User: How can a nanobody grip a helical surface that mixes water-loving acidic side chains with a bulky tryptophan? The target is a glutaredoxin from Oscillospiraceae, possibly one domain of the protein.

Target sequence: MKATIYGTLICPDCVELKEWLGAHPEKIGWTWVDITESTQNLKDFLAVRDKSHVFDDVRAAGNIGIPCFVMENGQVVLDAEQACTMLDTAQGE

Starting nanobody: QVQLQESGGGLVQPGGSLRLSCAASGTDLSRSANGWYRQAPGKERELVASILKGGLPGYAESVEGRFTISRDNVKNTLYLQMNSLKPEDTAMYYCRDFRYQSWGQGTQVTVSS

The two are predicted to dock like this:
């Protein structure tokens, strides 16, 4: 299973996640999308953020909701440990 | 500021074990991802083991199954249990807090007969 990860290296949570992922490059399939690199990347993230109910509390709190995982099966996950566990388990199959 | 103090290194025979410790101050390790790097002479530092704030570990392929990372949130201390040590594990081992990108001063591990 692969994931698209929306984030930015301005965000500390994203920085530490990306460093952690460096120990797992062969076990976890992921693509990094920097939402501050282009307006298209930001629009792609906002399309997910605006529609997914996973972001309900995030929107209410005025938070951005990154890092954000979009799995190949379409599932949206904001908890990095849950997402990485899902990806690691799928790779181990 | 964040301060990290490694200890537990030493000289050990192949097949032996060591437990490294990293005592932290100025931060709560349980609120960030952190891990262990190592650097052998003439080589770049490499990530050996890491742990997310909720406890999910990750390991370099070269140490998987032999090393175990753990964190004691009460003592604010990160550990690396190193078993089945090999000469190629000889390096300076560094603790790192990934959120603040902080380094300790390192502890030497030497595996030699």
């Amino acid at each position: 299973m692969k994931a698209t990860i929306y984030g930015t290296l301005i965000c500390p949570d994203c920085v530490e996640l990306k460093e952690w992922l460096g120990a797992h490059p062969e076990k976890i399939g992921w693509t990094w999308v920097d939402i501050t690199e282009s307006t298209q990347n930001l629009k792609d993230f906002l399309a997910v953020r605006d529609k997914s109910h996973v972001f309900d509390d995030v929107r209410a709190a005025g938070n951005i909701g990154i890092p954000c995982f979009v799995m190949e099966n379409g599932q949206v996950v904001l908890d990095a440990e849950q997402a990485c566990t899902m990806l690691d388990t799928a790779q181990g199959e | 500021q964040v301060q990290l103090q490694e200890s537990g290194g030493g000289l050990v025979q192949p097949g032996g074990s060591l437990r490294l410790s990293c005592a932290a101050s100025g931060t709560d390790l349980s609120r960030s991802a952190n891990g262990w790097y190592r650097q052998a002479p003439g080589k770049e530092r490499e990530l050996v083991a890491s742990i997310l704030k909720g406890g999910l570990p990750g390991y370099a392929e070269s140490v998987e199954g032999r090393f175990t990372i753990s964190r004691d949130n009460v003592k604010n201390t990160l550990y690396l249990q190193m078993n089945s040590l090999k000469p190629e594990d000889t390096a300076m081992y560094y603790c790192r807090d990934f959120r603040y990108q902080s380094w300790g001063q390192g502890t030497q591990v030497t595996v030699s007969s």

Advisor: It has to cover nonpolar surface without leaving charges stranded. In the starting model, the binder's CDR2 loop lies against target W20 and E81, while CDR3 meets target D13, E16 and E19. Numbering runs sequentially along each chain, without an antibody scheme. Every structure and binding effect here, however believable, is computed and not measured. Each round is compared with the parent, the best design so far.

User: What does A33Y, in the binder's CDR1, do?

Advisor: It is predicted to diminish binding. Tyrosine keeps alanine's contacts with target E16 and adds L17 and W20, but binder S50 and L56 stop packing against W20, and L56 loses its backbone hydrogen bond there. The ring may crowd out its neighbours.

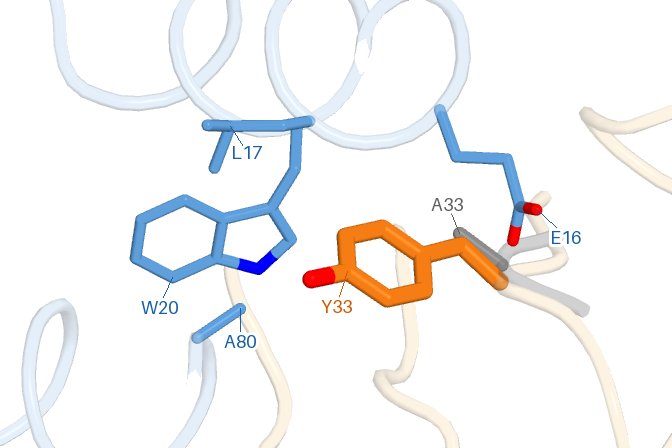
A33Y beside target E16, L17, W20 and A80, with the old side chain gray, the new one orange and the target's residues blue. Throughout, dashed lines are the polar contacts of just the one model drawn; the discussion ignores those that don't recur across predictions.

User: And R99N, in CDR3?

Advisor: It underperforms badly in silico. Arginine forms salt bridges with target D13 and E16, and with asparagine no reliable complex emerges. A short, neutral amide probably cannot stand in for a long cation between two acids.

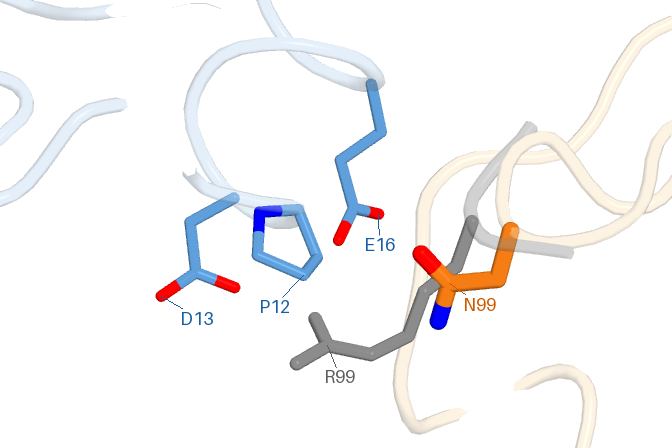
R99N overlaid on the parent's pose, near target P12, D13 and E16.

User: What about G58I in CDR2 together with F98N in CDR3?

Advisor: The pair is predicted to weaken binding sharply, and the binder's placement becomes uncertain. G58 only grazes target W20, A23 and H24, whereas F98 rests against E16, E19 and W20. Added bulk or the lost ring could be responsible.

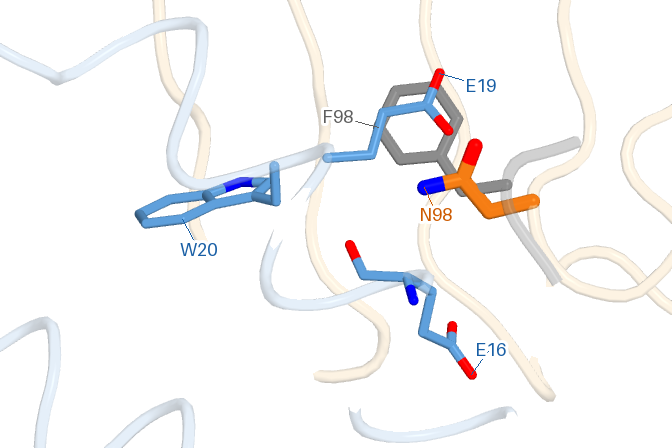
F98N overlaid on the parent's pose, near target E16, E19 and W20.

User: How do S50T and Y59W, both in CDR2, fare together?

Advisor: They fall far below the parent in silico, with no dependable docking. S50 hydrogen-bonds to and packs against target W20, while Y59 brushes A23 and H24. Both replacements add volume, but this round cannot separate their effects.

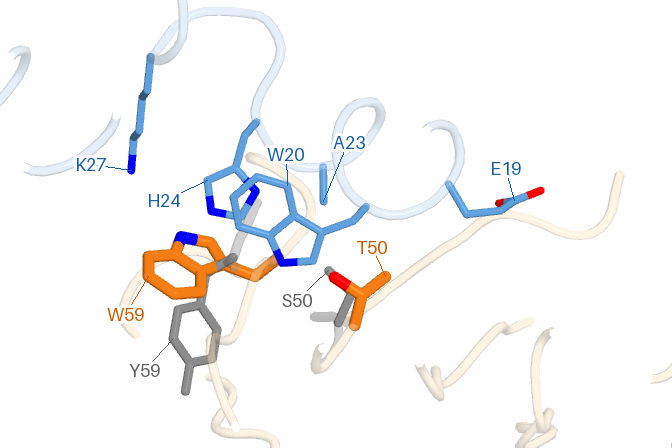
S50T and Y59W with target E19, W20, A23, H24 and K27.

User: What happens with R96K, in CDR3?

Advisor: It is predicted to boost binding, and this design becomes the parent. Lysine keeps arginine's packing and salt bridge with target E19. Binder Q101 gains a hydrogen bond to E19, though F98 slips off W20. The smaller charged group may leave room for a second partner at that glutamate.

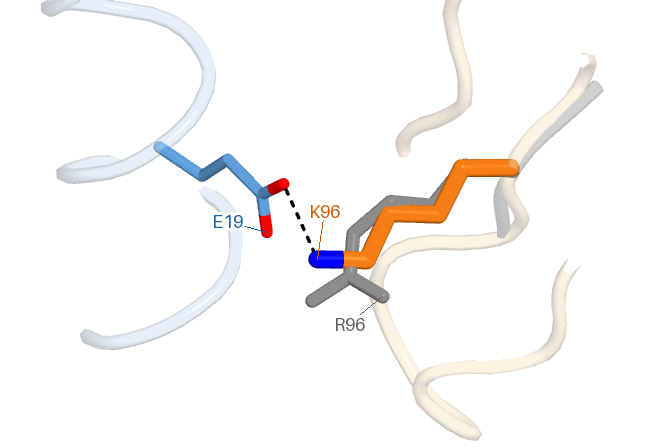
R96K beside target E19.

User: And S50T by itself?

Advisor: Predicted binding weakens greatly. The parent's serine sits against target W20, and the threonine variant finds no convincing position. Threonine keeps the hydroxyl but adds a methyl group, which suggests that space here is tight.

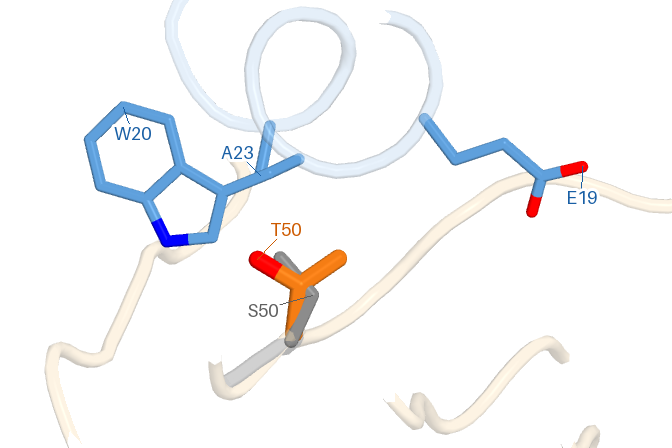
S50T with target E19, W20 and A23.

User: What does L56Y do in CDR2?

Advisor: It underperforms in silico. Tyrosine retains leucine's packing against target W20, E81 and C84, reaches T85, and hydrogen-bonds to D88 and the C84 backbone. However, the binder's backbone hydrogen bond from this position to E81 disappears. The new bonds may be too exposed to water to compensate.

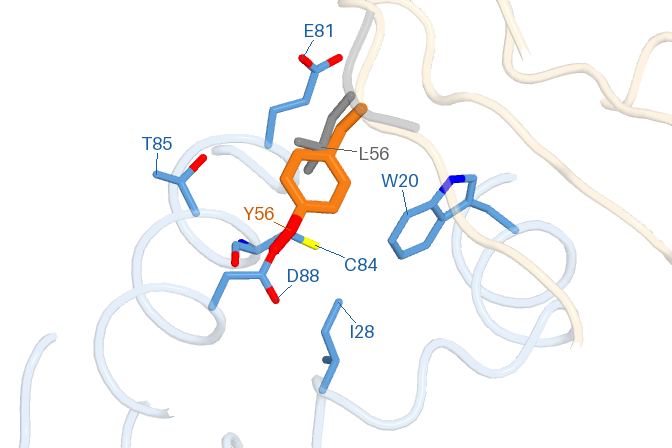
L56Y among target W20, I28, E81, C84, T85 and D88.

User: What about S32H with A33H, in CDR1?

Advisor: Together they are predicted to diminish binding. Both histidines pack against target E16, and binder Y37 and F98 gain packing on E19 and W20, respectively. But the hydrogen bonds from binder L56 to E81 and Q101 to E19 vanish, perhaps outweighing those gains.

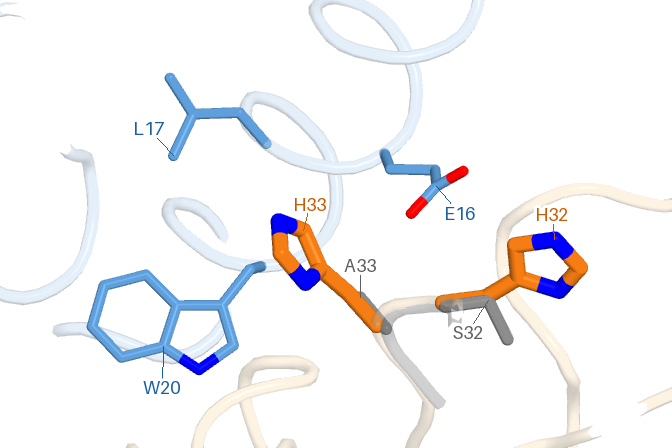
S32H and A33H near target E16, L17 and W20.

User: And A33H alone?

Advisor: It underperforms by a wide margin in silico. Histidine keeps the backbone hydrogen bond to target E16 and adds packing there. Binder K53 gains a salt bridge to E16, L52 reaches C84 and F98 regains W20, while G55 loses its backbone bond to E81. These contacts do not explain so large a drop.

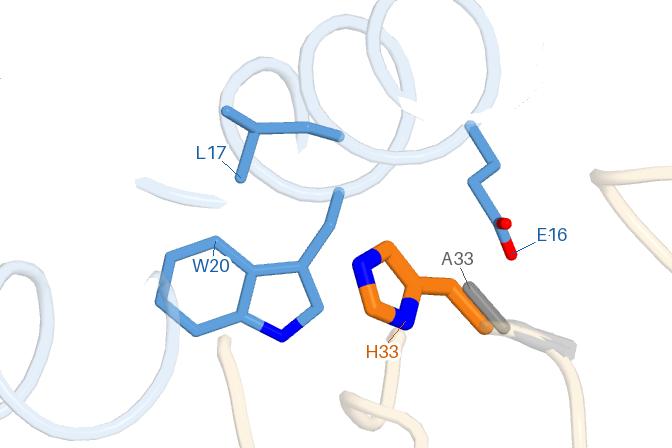
A33H near target E16, L17 and W20.

User: What if A33H comes with L52M, in CDR2?

Advisor: That combination outperforms the parent in silico and takes its place. Leucine touches target W20 and E81, while methionine also covers A80 and C84. The H33 and K53 contacts with E16 and the F98 contact with W20 appear again, though binder G54 and G55 lose their backbone bonds to E81. Since A33H alone fares poorly, L52M makes the difference in this setting, perhaps because its flexible chain fits between the helices. Its effect without H33 is unknown.

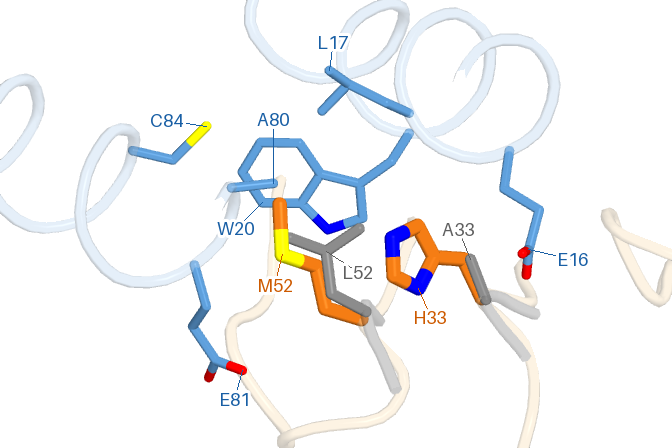
L52M and A33H with target E16, L17, W20, A80, E81 and C84.

User: How does F98L fare?

Advisor: Binding is predicted to weaken. Leucine still touches target E19 and W20 but lets go of E16, although binder H33 gains contact with W20. The broader phenyl ring seems better able to span all three.

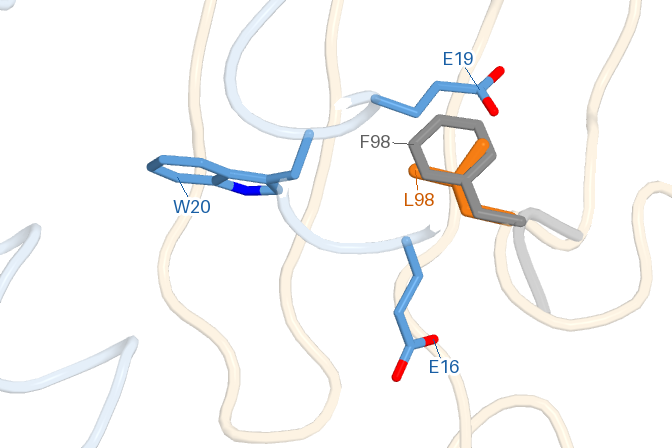
F98L with target E16, E19 and W20.

User: And S32K with S50Y?

Advisor: Predicted binding diminishes steeply, leaving no trustworthy arrangement. S32 hardly reaches target E16, but S50 hydrogen-bonds to both the backbone and side chain of W20. A tyrosine overfilling that space is plausible, though the lysine may contribute.

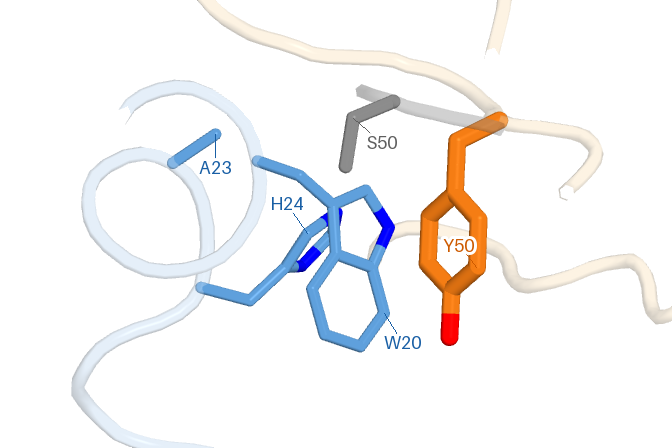
S50Y near target W20, A23 and H24.

User: What about H33W with G54L, in CDR2?

Advisor: They heavily underperform in silico. Tryptophan spreads from target E16 to L17, W20, A80, E81 and C84, and leucine packs against and backbone-bonds to E81, which glycine only skims. Despite further gains nearby, binder L47 leaves G22, and S50 loses its packing and its bond to the W20 backbone. The combined bulk may lever the binder out of its seat.

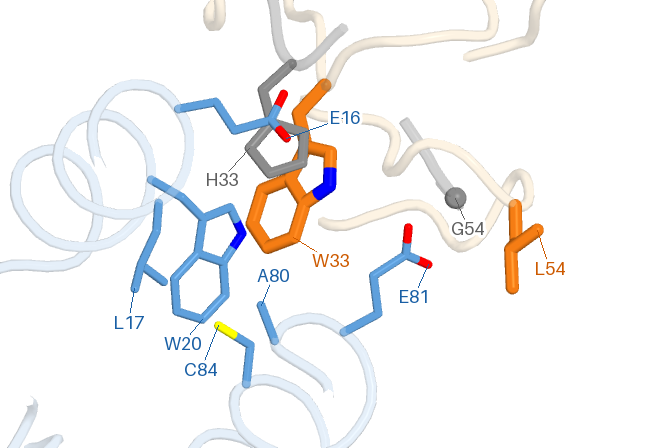
H33W and G54L among target E16, L17, W20, A80, E81 and C84.

User: What does S32H do on this parent?

Advisor: Predicted binding is essentially unchanged, so the parent stays. Histidine packs against target E16, and binder G54 and G55 regain their backbone bonds to E81. The K53 salt bridge to E16 and the Q101 bond to E19 are lost, apparently an even trade.

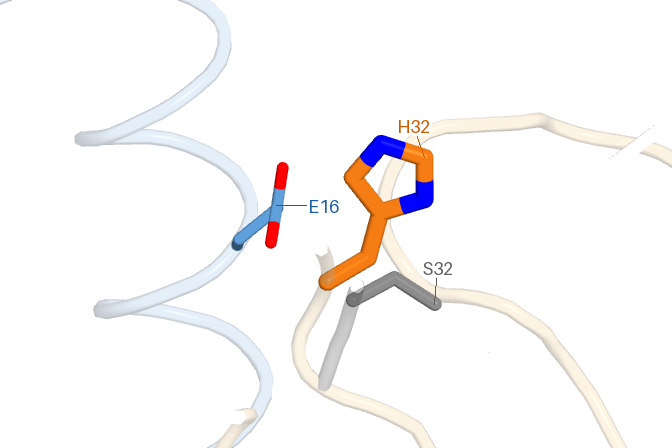
S32H beside target E16.

User: And L56T?

Advisor: This replacement is predicted to diminish binding. Threonine holds on to target W20 and hydrogen-bonds to E81, but gives up leucine's packing on E81 and C84 and its backbone bond to E81. Binder G54 and G55 bond to E81 too, yet that seems a poor substitute for nonpolar coverage.

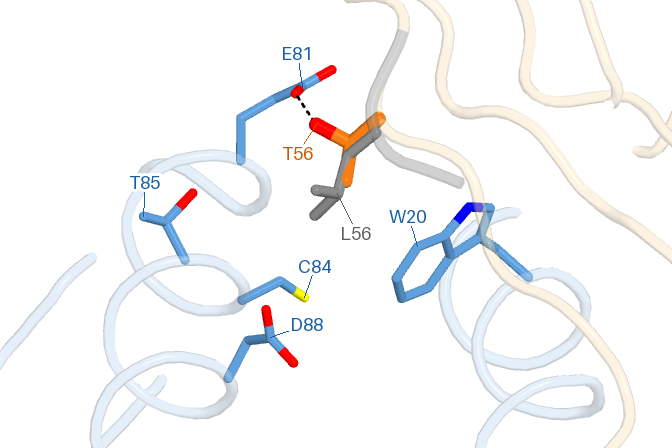
L56T with target W20, E81, C84, T85 and D88.

User: How does S50T fare now that H33 and M52 are present?

Advisor: It underperforms in silico, though less severely than before. Threonine packs against target W20 and A23 and keeps one hydrogen bond to W20, but loses serine's bond to its backbone. Again, the extra methyl may spoil a close fit.

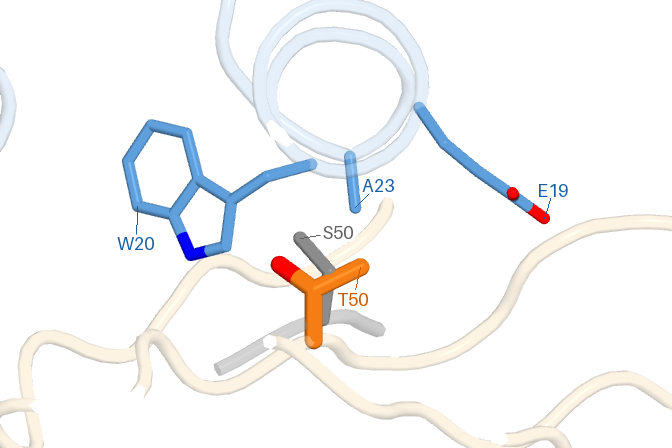
S50T against target E19, W20 and A23.

User: What about G54D?

Advisor: It is predicted to weaken binding drastically, and no credible complex forms. Glycine lies at the edge of target E81, so aspartate would bring like charges together. Losing glycine's backbone freedom could also hurt.

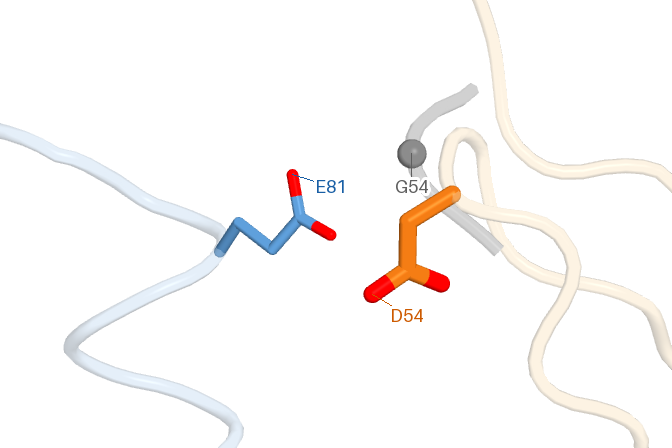
G54D near target E81.

User: And G58S?

Advisor: It is predicted to strengthen binding, and is carried into a new parent. Serine packs against target W20, which glycine only grazes. Binder Y59 swaps a backbone hydrogen bond with A23 for one with H24. A small side chain seems to fill a gap beside the tryptophan.

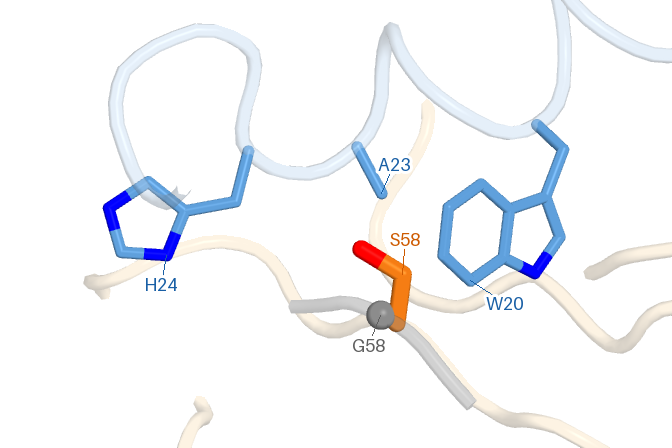
G58S with target W20, A23 and H24.

User: What does F98K do?

Advisor: It underperforms severely in silico, with no reliable placement. Although target E16 and E19 might seem to invite a cation, phenylalanine packs against both and against W20. Lysine probably cannot replace that flat, nonpolar surface.

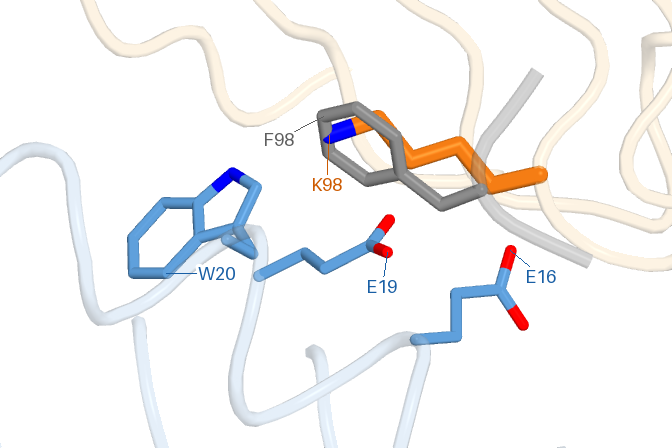
F98K with target E16, E19 and W20.

User: Which design comes out best overall?

Advisor: The one carrying A33H, L52M, G58S and R96K. It far outperforms the starting nanobody in silico, and its interface is modelled with confidence.

Final nanobody: QVQLQESGGGLVQPGGSLRLSCAASGTDLSRSHNGWYRQAPGKERELVASIMKGGLPSYAESVEGRFTISRDNVKNTLYLQMNSLKPEDTAMYYCKDFRYQSWGQGTQVTVSS

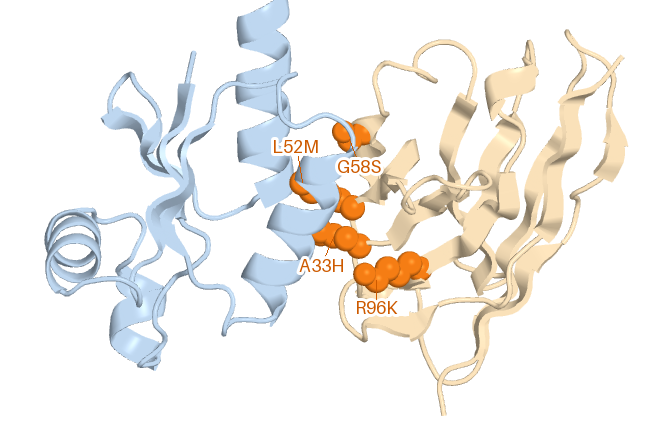
The whole final complex, with the target pale blue, the binder pale orange and the side chains that differ from the start as orange spheres.

User: So what does this target want from a binder?

Advisor: The predictions favor a close fit around target W20, with positive charges reaching the nearby acids. On the binder, that means small serines at 50 and 58, methionine at 52 and leucine at 56 to cover W20, E81 and C84, and phenylalanine at 98 across E16, E19 and W20. Binder R99 pairs with target D13 and E16, K96 with E19, and K53 with E16. Histidine at 33 is favored only alongside M52. The framework contributes too, with Y37 meeting target E19, L47 covering G22 and A23, and E64 pairing with K27.

The predictions argue against enlarging binder position 50, placing large aromatics at 33, putting an acid at 54, or giving up L56, F98 or R99 for the alternatives tried. Extra contacts alone are a poor guide, since they often come at the cost of existing ones.